# Nanobody edits against a Burkholderiales DUF1508 domain-containing protein

The target is a DUF1508 domain-containing protein from Burkholderiales.

Target sequence: MIVRFNIDPFEDGQFEYRVTHEGEDLFADAGLSGIEECIAAATDGLGRDAVAAEVAYKGIVSGTYALASLALVSAQIAEHALQTTTAIEEVSHTRDADS

Starting nanobody (both chains numbered sequentially): QVQLQESGGGLVQAGGSLRLSCAASGGTSDLRAMAWFRQAPGKAREFAAGISLIAGKTDYEDSVKGRFTISRDNAKNTMYLQMNSLKPEDTAVYYCAAKRRGIQYLEDLEDSADYWGKGTQVTVSS

Predicted complex (target, then binder):
Amino acid sequence: MIVRFNIDPFEDGQFEYRVTHEGEDLFADAGLSGIEECIAAATDGLGRDAVAAEVAYKGIVSGTYALASLALVSAQIAEHALQTTTAIEEVSHTRDADS
Amino acid sequence: QVQLQESGGGLVQAGGSLRLSCAASGGTSDLRAMAWFRQAPGKAREFAAGISLIAGKTDYEDSVKGRFTISRDNAKNTMYLQMNSLKPEDTAVYYCAAKRRGIQYLEDLEDSADYWGKGTQVTVSS
């Protein structure tokens, strides 16, 4: 199966994640120090059926990655997630007040 | 740093009930999953029941479904296993396990749990 990592800001500069499949919550965690830590922790909790994850930060999808990539290049995936969301939010700011 | 202590085991007649407790102490605020495993004489340890502490989702091994109920006391960092309609084949040492991070399948705590209790004996006589 392909799961989604839903990563969001949490209290005081911390982060949370929910791992979902077809809208069903599989597992979650909170109080993580960064997006990369969320990716690492979510990857560690995956069962055998998972082959890839779609990464979403603040509801914005930045890519879909095989398990090997999630493990090997988690820092690059985290940076891309942040940059993608930032870019979309900048466009949204110029079109409406939702930011 | 986290310590798990089981209690509530004992000898009971078939058809009877027991309530197991697993008290967690130490740095317990970051626990995310807990489960009961059991080991019958001469058999491998196997999953019985588990609970996600984030969403409260529960899972049960098929042979205990409808007879066992796992729950948690929010205030006391204690997990319970209510065991009803006990059978002689439920005779085992019951172990509590816990994990600091979320996990997709609670039965996978067998290989990935951070903490284990010492176990409590449950004996069901015919």

All structures and binding outcomes here are computed predictions, untested by experiment.

## 1. I103M and Y105F

The binder bearing CDR3 edits I103M and Y105F was predicted to engage the target far less tightly than the baseline, the starting nanobody. I103 had grazed target F27 and G45, while Y105 had packed against target G47 and D49 and hydrogen-bonded to D49. Phenylalanine lacks the hydroxyl, but the candidate had no reliable pose, and neither edit could be singled out.

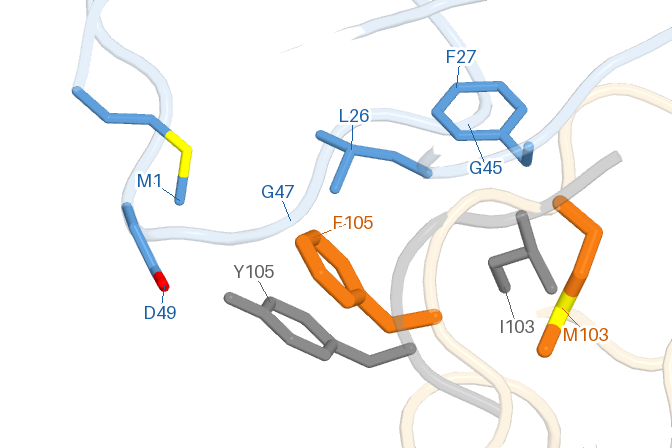
I103M and Y105F overlaid on the baseline pose near target F27, G45 and D49, with old side chains gray, new ones orange and target residues blue. Each close-up shows one of several predicted models, with close polar atoms joined by dashes; the text goes by what most predictions agree on, which may be fewer bonds.

## 2. R32M and I103F

All told, the R32M/I103F variant bound much more weakly in the model, with no dependable placement. In CDR1, R32 had made a salt bridge with target D29 and a hydrogen bond to the target's A30 backbone. Losing that charge may have hurt, as may the bulkier ring at 103.

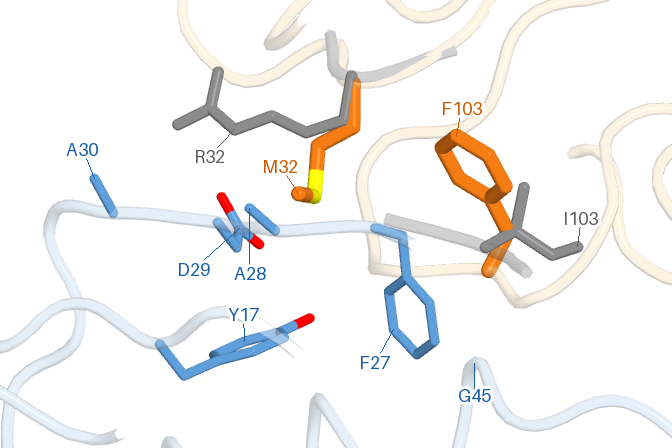
R32M and I103F overlaid on the baseline pose near target F27, D29 and A30.

## 3. R32K and Y105W

R32K with Y105W was expected to weaken binding sharply, and the pose became uncertain. Lysine kept the charge suited to target D29 and tryptophan kept a ring for target G47 and D49, but both changed the hydrogen-bonding geometry.

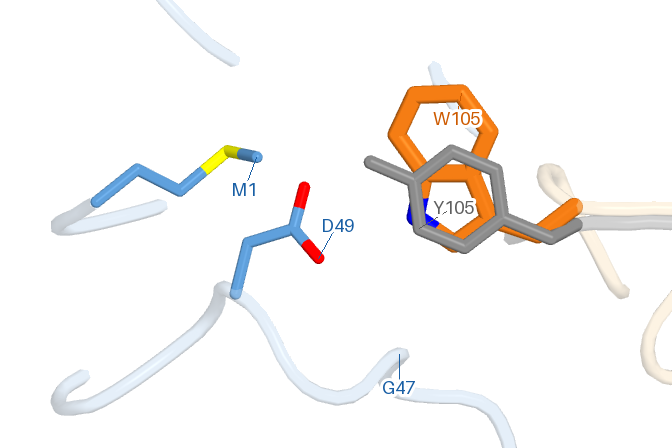
Y105W overlaid on the baseline pose near target G47 and D49.

## 4. Y105M

After Y105M, the binder likely bound far more loosely, with no credible pose. This lone edit suggested that a flexible, greasy chain could not replace tyrosine's ring and its hydrogen bond to target D49.

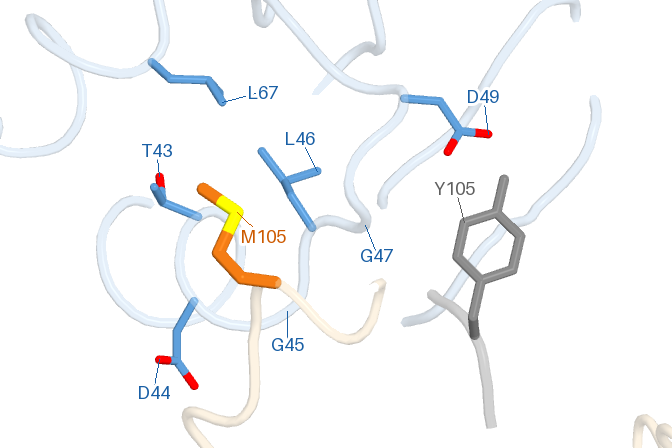
Y105M overlaid on the baseline pose near target G47 and D49.

## 5. A55L

The binder bearing A55L was predicted to engage the target far more tightly than the baseline. This CDR2 alanine had made no consistent contact, whereas leucine reached target strand residues D25, F27 and A28. Binder K57 also gained a hydrogen bond to the target's D25 backbone. The longer hydrophobic chain probably anchored CDR2 on the strand, and this candidate became the baseline.

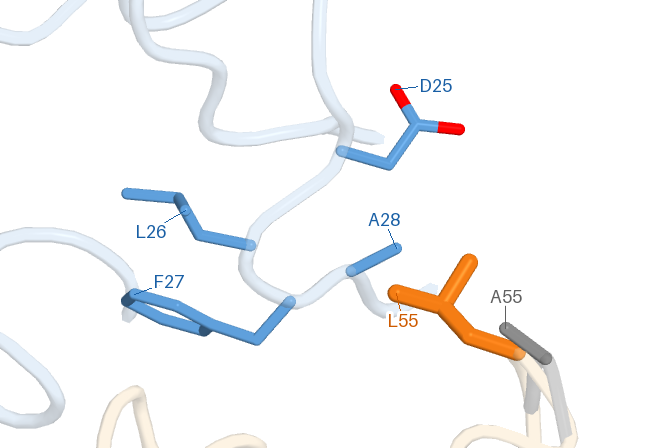
A55L beside target D25, F27 and A28.

## 6. D30S, G102P and Y105H

All told, the D30S/G102P/Y105H variant bound more strongly in the model, and all three edits were carried forward. Binder position 30 in CDR1 had no lasting contact before or after. In CDR3, G102 had only skimmed the target, while proline settled against target F27 and D29 and may have stiffened the loop. H105 kept the packing and hydrogen bond with target D49 but lost G47. Proline was a plausible contributor, though its effect was not isolated.

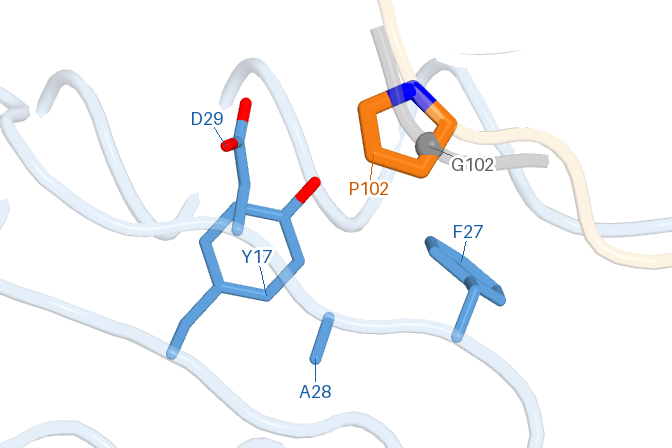
G102P beside target F27 and D29.

## 7. Q104H

Q104H in CDR3 was expected to leave binding about as it was, so the baseline stayed. Histidine kept the packing on target L26 and F27 and the backbone-to-backbone hydrogen bond with G45. It gave up glutamine's contacts with target L46 and G47, including a hydrogen bond to the G47 backbone, apparently at little cost.

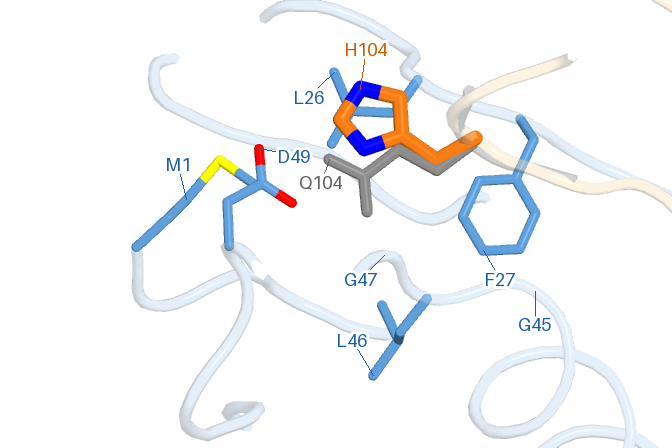
Q104H among target L26, F27, G45 and G47.

## 8. P102I

After P102I, the binder likely bound much more loosely. Isoleucine still lay against target F27 but lost D29. The binder's K99 also lost its salt bridge to target D44, and its H105 stopped packing on target D49. These wider losses suggested that the branched residue had disturbed CDR3's shape.

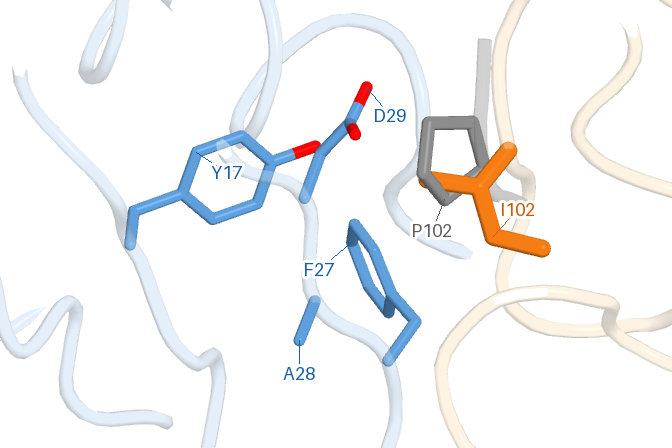
P102I beside target F27 and D29.

## 9. P102Y

The binder bearing P102Y was predicted to engage the target far less tightly than the baseline, and no pose could be trusted. The spot against target F27 and D29 had accepted glycine and proline, so tyrosine was probably too large.

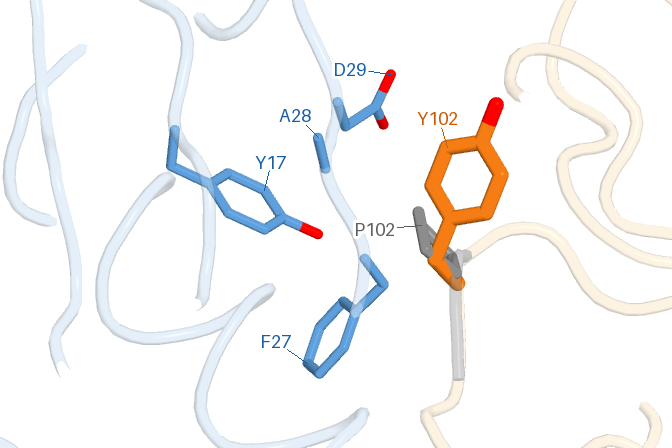
P102Y beside target Y17, F27 and D29.

## 10. I54Y and L55M

All told, the I54Y/L55M variant bound about the same in the model and was not kept. Tyrosine extended CDR2's contact from target A28 to D29 and A30. Methionine held target F27 and A28 but lost D25, and binder H105 stopped packing on target D49. The gains and losses may have cancelled.

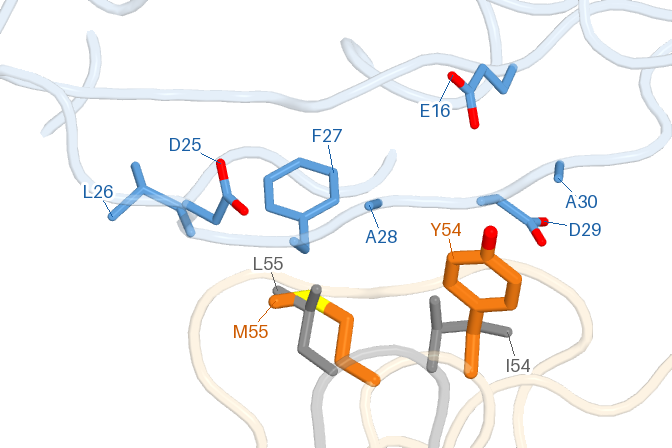
I54Y and L55M along target D25, F27, A28, D29 and A30.

## 11. Q104I

Q104I was expected to weaken binding. Isoleucine retained target L26, F27, L46 and the G45 backbone bond but lost G47, while binder L55 slipped off target A28. Histidine had also lost G47 with no clear penalty, so the cause may instead have been isoleucine's branching or lack of polarity.

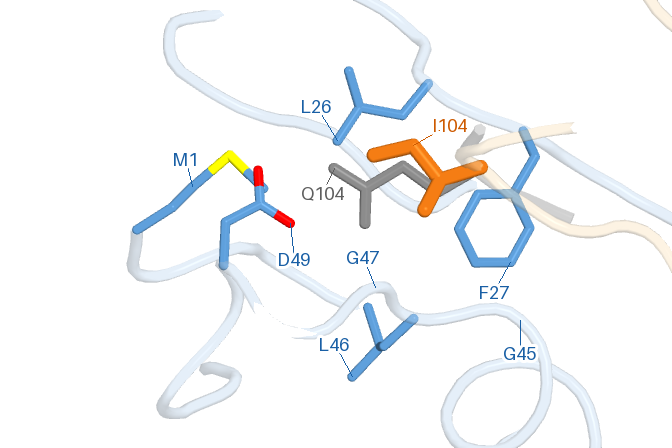
Q104I among target L26, F27, L46 and G47.

## 12. P102L and I103L

After P102L and I103L, the binder likely bound far more loosely, and its placement was unresolved. I103 had only brushed target F27 and G45. Giving up proline's compact fit against target F27 and D29 was the likelier problem, given the earlier single edits at 102.

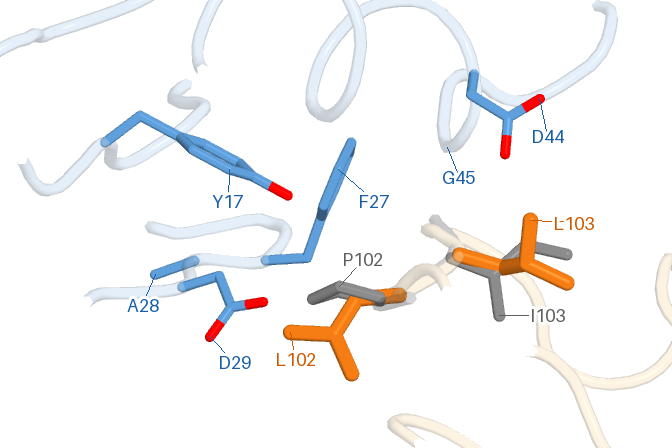
P102L and I103L near target F27, D29 and G45.

## 13. R32H, I103Q and Q104F

The binder bearing R32H, I103Q and Q104F was predicted to engage the target much less tightly than the baseline. Mostly neutral histidine was a poor substitute for arginine opposite target D29, position 103 turned polar, and position 104 lost its amide. Without a convincing pose, the effects could not be separated.

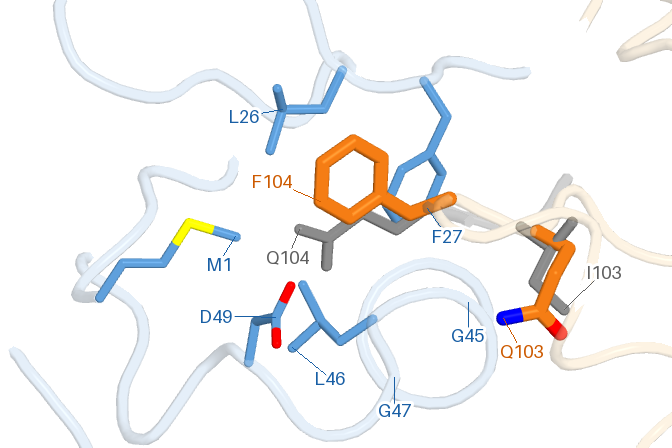
I103Q and Q104F near target L26, F27, G45 and G47.

## 14. K99R and H105Y

All told, the K99R/H105Y variant bound more strongly in the model and became the baseline. In CDR3, arginine kept lysine's salt bridge with target helix residue D44 and added a hydrogen bond to its backbone, as the broad guanidinium group allows. The restored tyrosine regained target G47 while holding D49, although binder Q104 stopped packing on G47. Either edit or both could have supplied the gain.

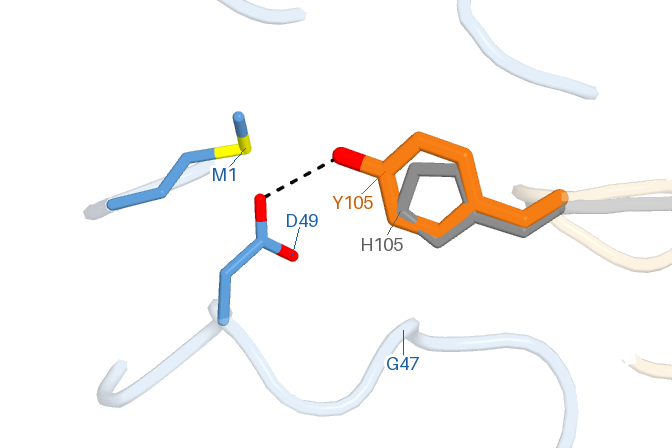
H105Y beside target G47 and D49.

## 15. P102F, Q104F and Y105T

P102F, Q104F and Y105T together were expected to weaken binding severely, and no reliable pose emerged. The new rings may have crowded target F27, while threonine was probably too short to span target G47 and D49 as tyrosine had.

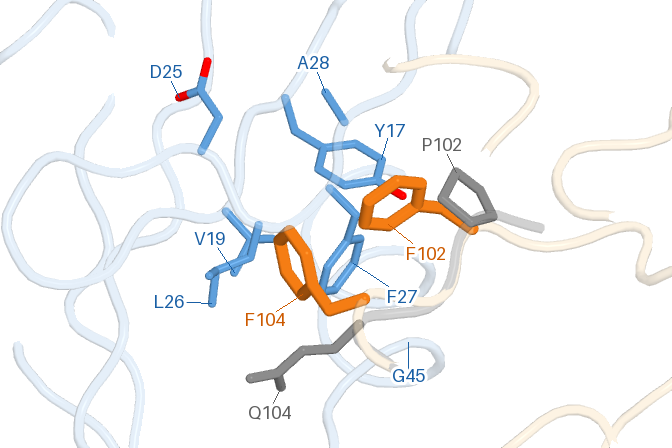
P102F and Q104F overlaid on the baseline pose near target Y17, L26 and F27.

## 16. R32T

After R32T, the binder likely bound more loosely. Arginine's packing and salt bridge with target D29 shrank to a glancing contact, and binder L55 lost target A28. This lone edit supported the value of a long, positive side chain here.

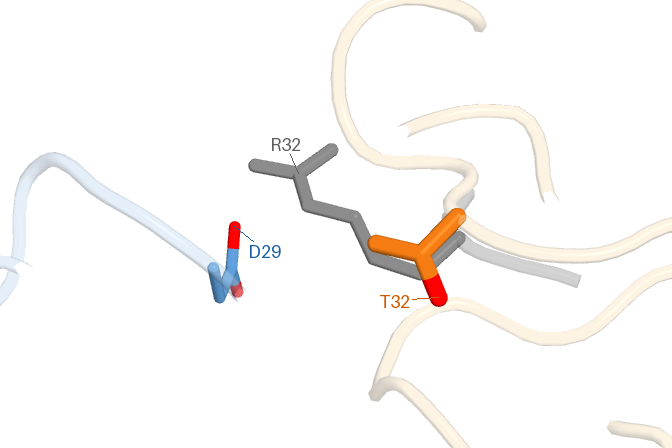
R32T beside target D29.

## 17. I103D and D108E

The binder bearing CDR3 edits I103D and D108E was predicted to engage the target far less tightly than the baseline. I103 had by now packed on target G45, whereas aspartate only grazed F27 and G45. D108 had brushed target G47 and R48, and glutamate brushed only G47. Binder Q104 regained packing on target G47, but binder R101 lost target A41. Extra negative charge facing an acidic surface was a plausible, unisolated cause.

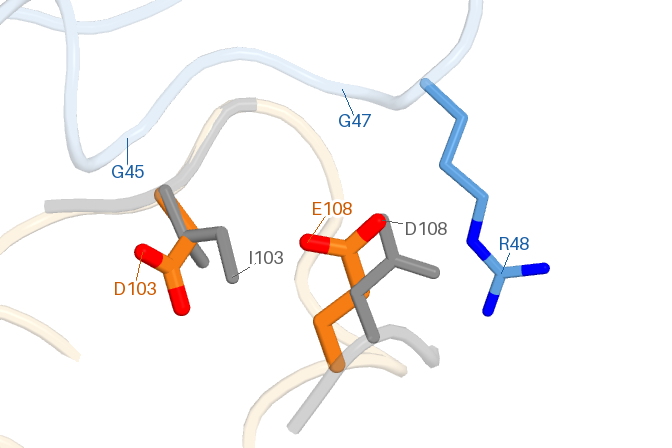
I103D and D108E near target G45, G47 and R48.

## What this target wants from a binder

The best design was candidate 14, carrying D30S, A55L, K99R and G102P. It had a confidently modelled interface and was predicted to bind far better than the start.

Final sequence: QVQLQESGGGLVQAGGSLRLSCAASGGTSSLRAMAWFRQAPGKAREFAAGISLILGKTDYEDSVKGRFTISRDNAKNTMYLQMNSLKPEDTAVYYCAARRRPIQYLEDLEDSADYWGKGTQVTVSS

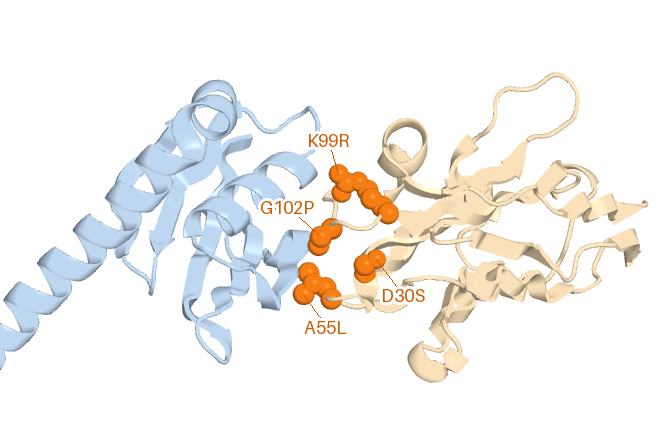
The final complex, with the target pale blue, the binder pale orange and side chains that differ from the start as orange spheres.

The predictions favored positive side chains opposite the target's acids: binder R32 at target D29, and binder R99 and R101 at target D44. On the target's D25 to D29 strand, they favored hydrophobic reach at binder position 55, supported by I54 and K57, and a compact proline at 102.

At binder position 104, glutamine or histidine suited target L26 and F27 while the backbone bonded to G45. Position 105 did best with a ring able to hydrogen-bond to target D49, namely tyrosine or histidine.

The predictions argued against larger residues at 102, isoleucine at 104, methionine at 105 and threonine at 32. Every candidate that replaced binder I103 also fared far worse, but that position was never edited alone, so keeping it was only a precaution.